Mutations at the interface between a nanobody and a RelE/ParE family toxin

The target was a RelE/ParE family toxin from a type II toxin-antitoxin system of Bacillota, possibly a single domain of the protein. Its site combined a stretch of strand near the N-terminus with neighbouring helical surface.

Target sequence: MKVLVDQSVFLFLKENKISISKEIKEIISSLKNFPKMYPRIANDDSIRHFFIKNIEFGYMIDEDKIIIADCKFTKSNKTLKIKRYLNKLTNR

Starting nanobody (VHH), numbered sequentially along the chain: EVQLVESGGRLVRTGGSLRLSCAASGYTSSSGQVGWFRQAPGKEREVVAAISALDGSTWYADSVKGRFTISRDNAKNTVYLQMNSLKPEDTAVYYCARQRLWSVDGMSEDLVDYWGQGTQVTVSS

The predicted pose of the binder on its target:
Amino acid sequence: MKVLVDQSVFLFLKENKISISKEIKEIISSLKNFPKMYPRIANDDSIRHFFIKNIEFGYMIDEDKIIIADCKFTKSNKTLKIKRYLNKLTNR
Amino acid sequence: EVQLVESGGRLVRTGGSLRLSCAASGYTSSSGQVGWFRQAPGKEREVVAAISALDGSTWYADSVKGRFTISRDNAKNTVYLQMNSLKPEDTAVYYCARQRLWSVDGMSEDLVDYWGQGTQVTVSS
């Protein structure tokens, strides 16, 4: 399976001066082989999450692709915008 | 909106060098991947090189490894393709492309969301 990362994740990391490129690459390698490795967020079969340090990442499995669609600080009140991402994939 | 403007394509002799530029404008979030595709006459468009906004890592097609170098100047929002040891088979229209979704495996045409206009590179025998 192909693992893709949305630009919003990269922008979040850059804006907050977070360096976790090695950690992200290790998780991407694991997800290629084990797409369902991490638990679901809200009992939604399409939405899963993992954590690196104090950052929560949301991802989904879309046919032959795994899309890491959004991230936030774990203590933030922000909701991961994953369902809207599916509806807006071609417009973002 | 994102606009990608290529420049630098011209006629060069076999063994020569050439640098292409791709200036991005309109949308300051040039994250994900930016790179170069090329299309030779009668052939499908192929990915040549890509650079990741995540960590600056690069990807190259086997046919250009060791000869081409992709780089990015974030201050100028510009991506460069340095092409050395040019061969006649490098003759093509070169397109700058942006792919919102980042991949460690480089770029693919079906994921590209913005294309430049293309710049002609011709390598004479």

All structures and binding effects described here were computed, and none was measured. In the starting model, the binder's CDR3 lay along target Leu4 to Gln7, forming backbone hydrogen bonds through Arg100 and Trp102. CDR1 and CDR2 met target Phe10, while binder Asp55 and Asp105 formed salt bridges with target Lys25 and Lys32, respectively. Each variant was built from, and compared with, the best design so far, termed the incumbent.

1. Tyrosine was placed at CDR1 position 29, where serine had only grazed target Gln7. One would expect this variant to bind about as tightly as the incumbent, which was retained. The tyrosine found no steady partner, probably explaining its lack of effect, and binder Arg100 now lay near the like-charged target Lys88.

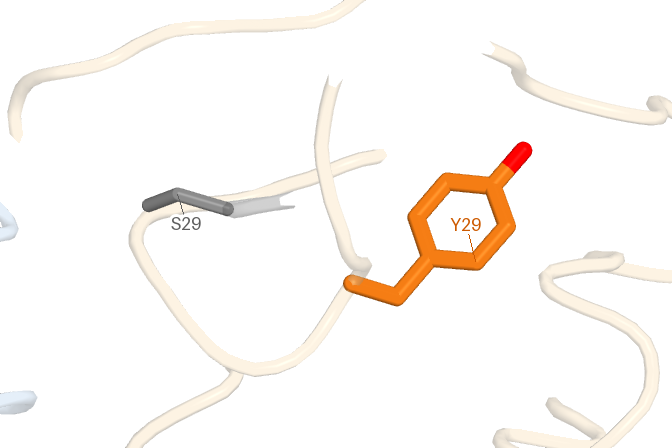
Tyrosine (orange) in place of Ser29 (gray), with the old binder laid onto the new pose and no target residue (otherwise blue) close enough to be drawn. In every panel, a dashed line is a polar contact in that particular model; the text follows the consensus of the predictions, so the two can differ.

2. This variant carried phenylalanine in place of Leu54, which rested on target Phe10 from CDR2, and threonine in place of Arg98, which hydrogen-bonded to target Gln7 from CDR3. The prediction marked it as probably a better binder, and it became the incumbent. Phe54 kept the Phe10 contact, Thr98 had no steady partner, and binder Ser31 gained a backbone hydrogen bond to Gln7. An aromatic ring may suit Phe10 better than leucine does, although neither mutation was tested alone.

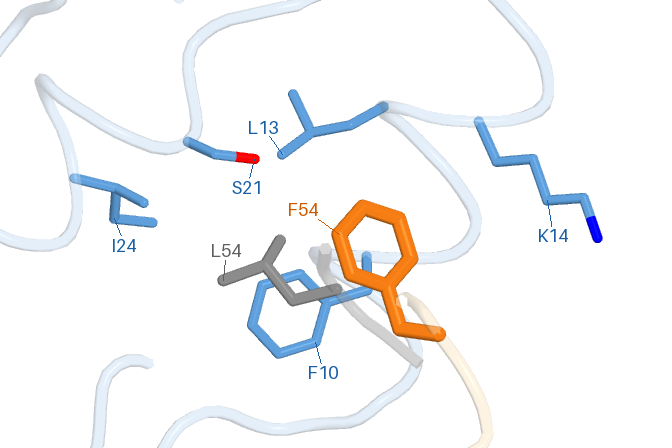
Phenylalanine in place of Leu54, with target Phe10, Leu13, Lys14, Ser21 and Ile24.

3. Threonine was introduced in place of Ser31, the CDR1 residue with a backbone hydrogen bond to target Gln7. Following this mutation, the complex showed essentially unchanged predicted binding, and the incumbent stood. Thr31 only brushed Gln7, and binder Arg100 no longer packed against that residue, suggesting that these particular contacts contributed little.

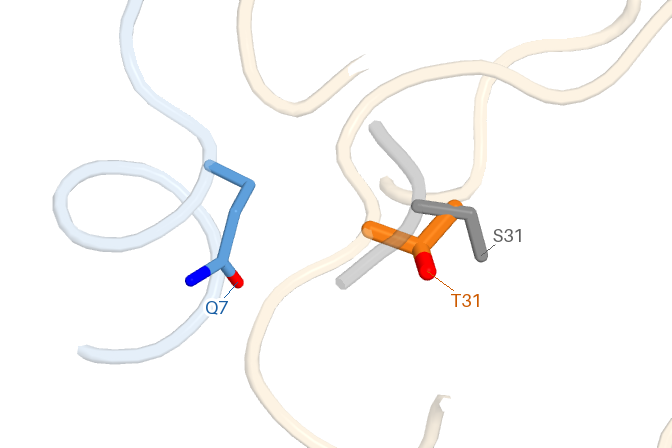
Threonine in place of Ser31, with target Gln7.

4. Tryptophan took the place of Leu101, which lay against target Leu4 and Asp6 in the CDR3 contact. One would expect binding about as tight as the incumbent's, so leucine stayed. The indole additionally reached target Val5 and Ile67, and binder Trp102 met target Lys25, but binder Ser31 and Arg100 lost their backbone hydrogen bonds to Gln7. The wider packing and lost bonds may have offset each other.

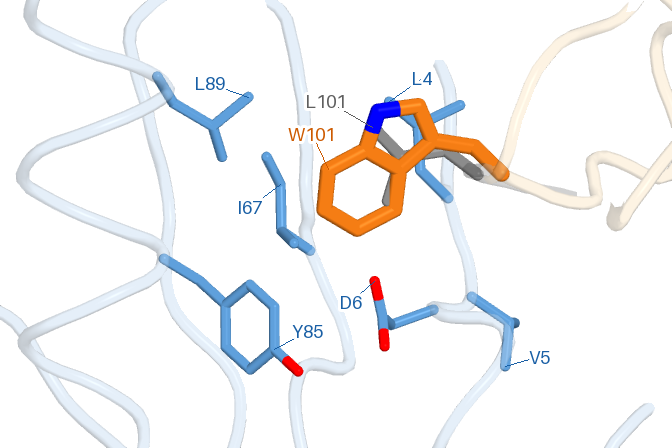
Tryptophan in place of Leu101, with target Leu4, Val5, Asp6, Ile67, Tyr85 and Leu89.

5. Phenylalanine in place of Ser29, which had no steady contact, was combined with isoleucine in place of Leu101, which touched target Leu4 and Asp6. The pair was predicted to give a far worse binder and was discarded. The nanobody could not be positioned reliably, so contacts offered no explanation, and this variant alone could not separate the two mutations.

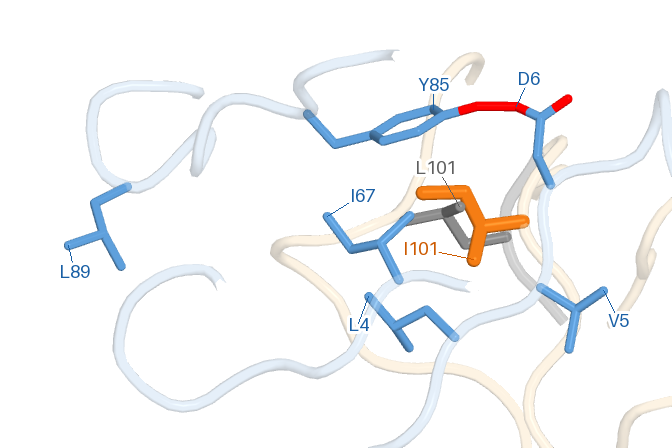
Isoleucine in place of Leu101, with target Leu4, Val5, Asp6, Ile67, Tyr85 and Leu89.

6. CDR3 received tyrosine in place of Leu101, the neighbour of target Leu4 and Asp6, and threonine in place of Ser103, which skimmed target Lys2, Val3 and Leu4. Following these mutations, modelled binding was much the same, and neither was kept. Tyr101 added target Leu89 to its contacts, Thr103 settled against Leu4, and binder Trp102 reached target Lys25. As with tryptophan at 101, both backbone hydrogen bonds to Gln7 disappeared, perhaps cancelling the added packing.

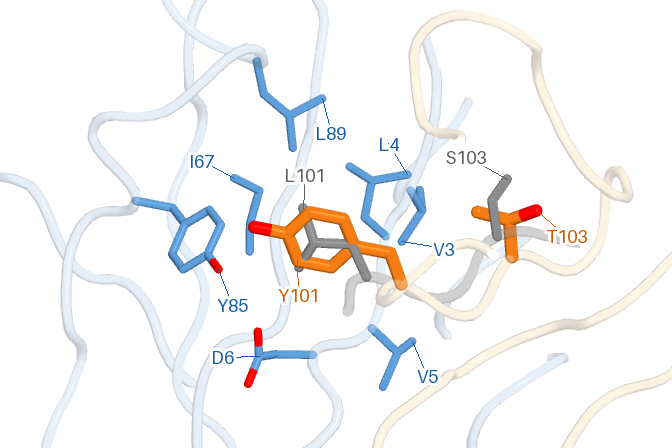
Tyrosine in place of Leu101 and threonine in place of Ser103, with target residues including Val3, Leu4, Asp6 and Leu89.

7. Isoleucine in place of Leu101, against target Leu4 and Asp6, was next examined alone. One would expect this variant to bind more weakly than the incumbent, which remained. No dependable pose emerged. Since larger aromatic residues had been tolerated, isoleucine's branching close to the backbone was a likelier cause than size. The greater loss in variant 5 suggested that Phe29 had added a penalty there.

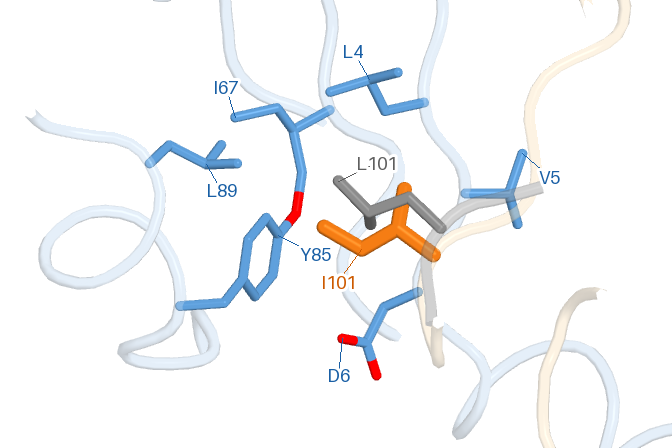
Isoleucine in place of Leu101, with target residues including Leu4, Val5 and Asp6.

8. Asparagine in place of Ser29, which lacked a steady partner, accompanied lysine in place of Trp102, which bonded to the backbone of target Val5 and packed against Val5, Phe10 and Ile28. The prediction pointed to a far worse binder, and both mutations were dropped. The complex could not be modelled with confidence. Placing a charge on this hydrophobic patch was the likely cause, though Lys102 was not isolated.

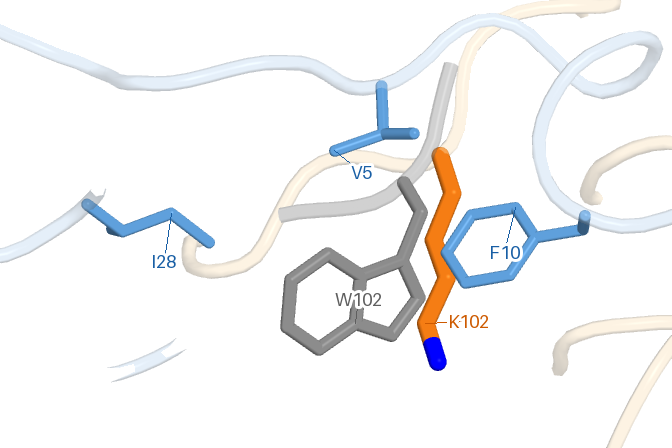
Lysine in place of Trp102, with target Val5, Phe10 and Ile28.

9. Proline was introduced in place of Ser103, which lightly touched target Lys2, Val3 and Leu4. Following this mutation, predicted binding was severely impaired, and serine was retained. There was no trustworthy pose to inspect. Proline restricts the backbone and lacks an amide hydrogen, either of which could have disturbed the pairing of CDR3 with the target strand.

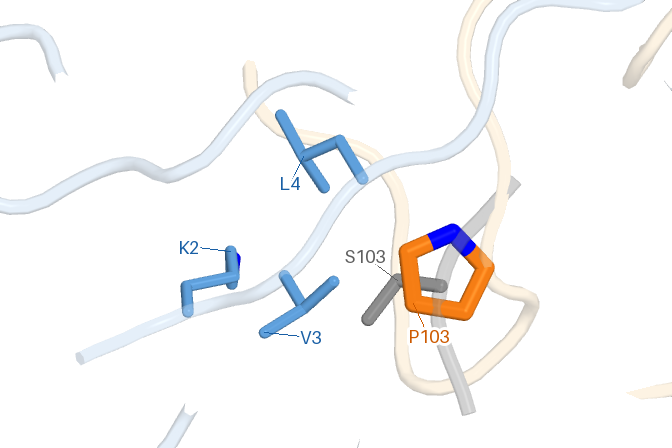
Proline in place of Ser103, with target Lys2, Val3 and Leu4.

10. Tryptophan in place of Phe54, the partner of target Phe10, was paired with threonine in place of Ser103, which grazed target Lys2 to Leu4. One would expect weaker binding than the incumbent's, and the variant was set aside. Trp54 touched both Phe10 and target Lys14, and Thr103 lay against Leu4, so the contacts did not explain the loss. Because Thr103 had appeared in a neutral variant, suspicion fell tentatively on the bulk of the indole.

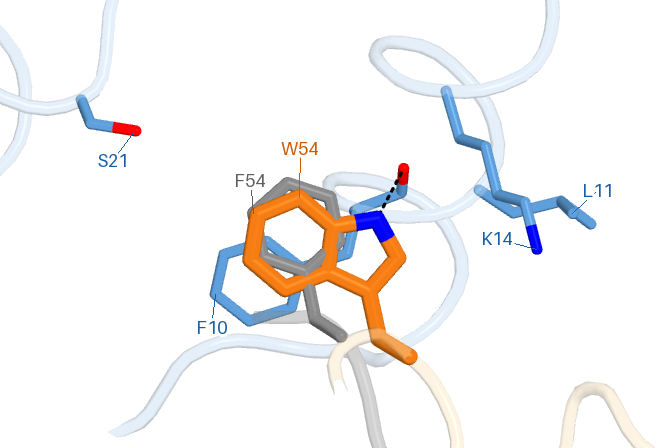
Tryptophan in place of Phe54, with target Phe10, Leu11, Lys14 and Ser21.

11. Phenylalanine was put in place of both Leu101, which contacted target Leu4 and Asp6, and Trp102, which contacted target Val5, Phe10 and Ile28. By prediction this was probably a better binder, and it became the incumbent. Phe101 kept leucine's partners and added target Tyr85. Phe102 lost Ile28 but held Val5, Phe10 and the backbone bond to Val5, while binder Asp113 gained a salt bridge with target Lys88. The two rings may have fitted better along the strand, but their separate contributions were unresolved.

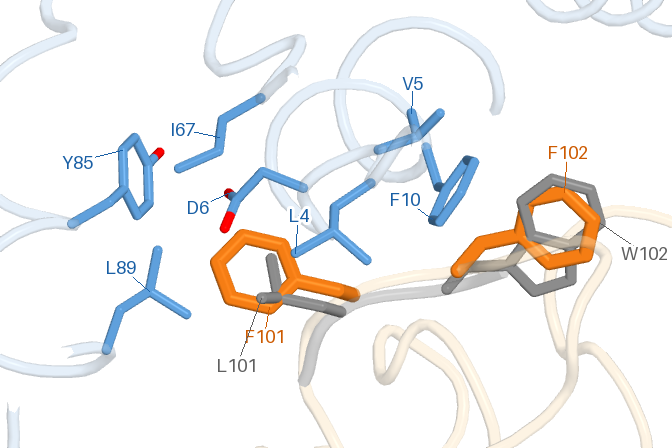
Phenylalanine in place of both Leu101 and Trp102, with target residues including Leu4, Val5, Asp6, Phe10 and Tyr85.

12. Lysine took the place of Arg100, which formed a salt bridge with target Asp6 and both packed against and backbone-bonded to Gln7. Aspartate took the place of Phe102, the partner of target Val5 and Phe10. Following these mutations, computed binding was greatly impaired, and the incumbent stood. No reliable pose was obtained. As in variant 8, a charge at 102 plausibly clashed with a nonpolar surface, although losing arginine's guanidinium group may also have mattered.

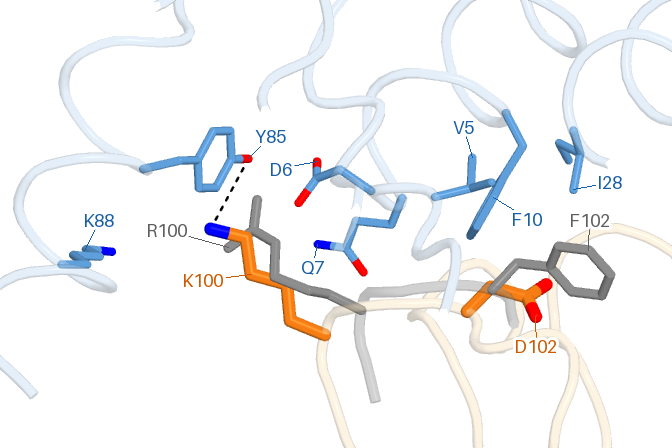
Lysine in place of Arg100 and aspartate in place of Phe102, with target residues including Val5, Asp6, Gln7 and Phe10.

13. Tyrosine in place of Ser29, still without a steady contact, was combined with leucine in place of Arg100, the partner of target Asp6 and Gln7. One would expect this variant to bind far more weakly, and it was rejected. Its placement on the target was uncertain. Tyr29 had been neutral in the starting design, so the probable cause was leucine's inability to form the Asp6 salt bridge.

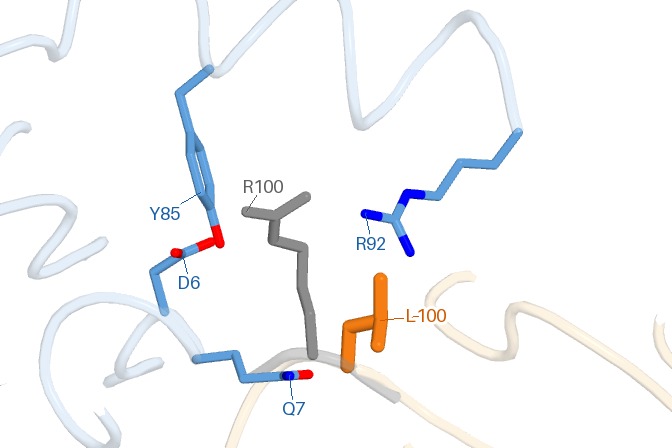
Leucine in place of Arg100, with target Asp6, Gln7, Tyr85 and Arg92.

14. CDR1 received proline in place of Gly32, which made only glancing contact with target Gln7 and Phe10. The prediction indicated a probably better binder, which became the incumbent. Pro32 packed against both residues and binder Ala53 also reached Phe10, although Phe102 left Phe10 and the salt bridge from binder Asp113 to target Lys88 was lost. The proline ring may have filled a gap while stiffening a flexible loop.

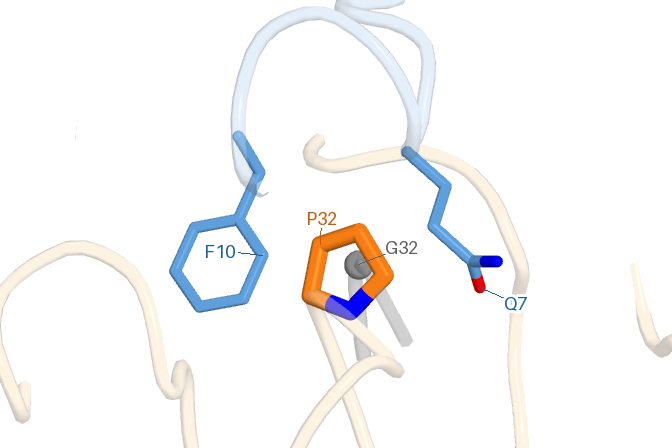
Proline in place of Gly32, with target Gln7 and Phe10.

15. CDR3 was given leucine in place of Val104, which touched target Ile28, and glutamate in place of Leu111, which touched target Leu4. Following these mutations, the complex showed impaired predicted binding, and neither was adopted. Leu104 added target Lys25. Glu111 kept Leu4 and formed salt bridges with target Lys2 and Lys65, while binder Asp110 also paired with Lys65. These new ion pairs may not have repaid the cost of stripping water from a carboxylate beside Leu4.

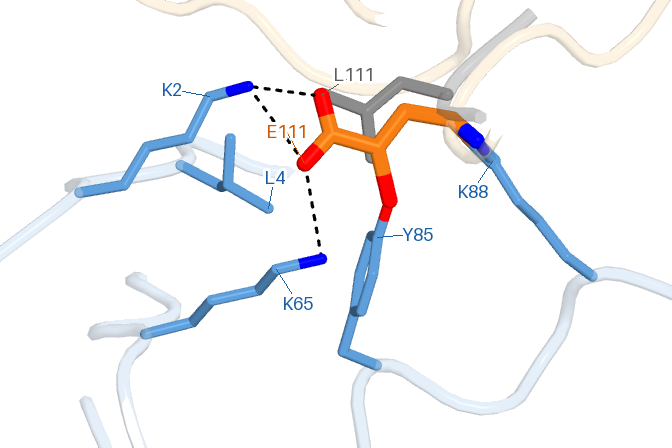
Glutamate in place of Leu111, with target Lys2, Leu4, Lys65, Tyr85 and Lys88.

16. Leucine in place of Val104, beside target Ile28, was then examined alone. One would expect binding about as tight as the incumbent's, and valine stayed. Leu104 again touched target Lys25 and Ile28, and binder Phe101 reached target Val5, without evident benefit. This neutrality implicated Glu111 in the preceding loss.

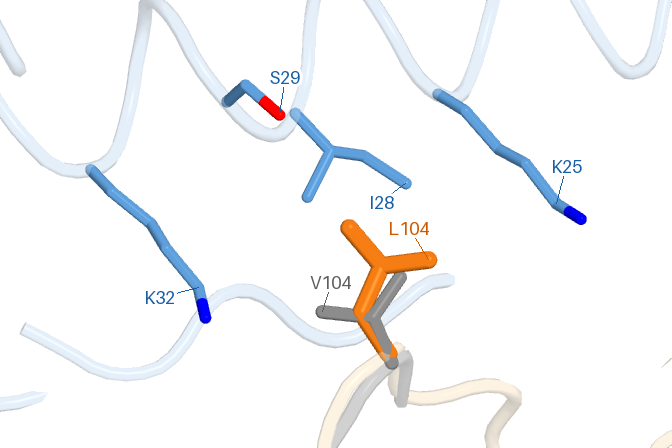
Leucine in place of Val104, with the target's Lys25, Ile28, Ser29 and Lys32.

The best design overall was variant 14, which carried Pro32, Phe54, Thr98, Phe101 and Phe102. It was predicted to bind far better than the starting nanobody, and its interface was modelled with moderate confidence.

Final sequence: EVQLVESGGRLVRTGGSLRLSCAASGYTSSSPQVGWFRQAPGKEREVVAAISAFDGSTWYADSVKGRFTISRDNAKNTVYLQMNSLKPEDTAVYYCATQRFFSVDGMSEDLVDYWGQGTQVTVSS

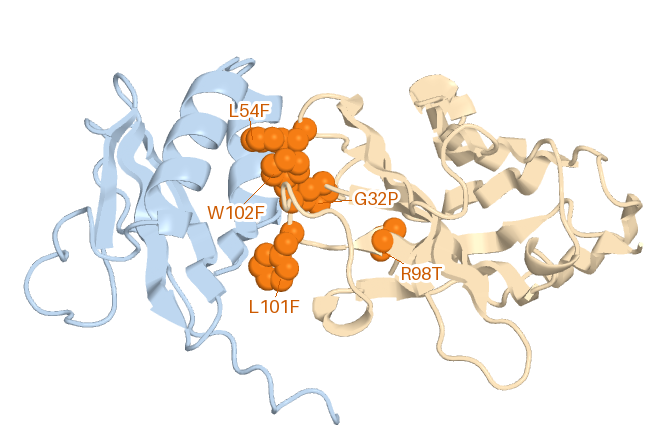
The whole final complex, with the target pale blue, the binder pale orange and the side chains that differ from the start as orange spheres.

The predictions favored a CDR3 whose backbone paired with target Val5 and Gln7. Along it, they favored arginine at 100 for target Asp6, and phenylalanines together at 101 and 102, the first against target Leu4, Asp6 and Tyr85 and the second, in the final model, against Val5 and Lys25. Around target Phe10 they favored proline at 32 and, in company with Thr98, phenylalanine at 54, which finally also touched target Leu13, Ser21 and Ile24. Aliphatic residues at 104 and 111 covered target Ile28 and Leu4, while binder Asp55 and Asp105, never varied, kept their salt bridges to target Lys25 and Lys32.

The predictions disfavored isoleucine at 101 and proline at 103. On the less direct evidence of paired mutations, they also disfavored charge at 102, replacement of Arg100, tryptophan at 54 and glutamate at 111. Additional contacts alone did not ensure better predicted binding, and the target appeared to prefer closely fitting nonpolar rings that left the backbone pairing and the Asp6 salt bridge intact.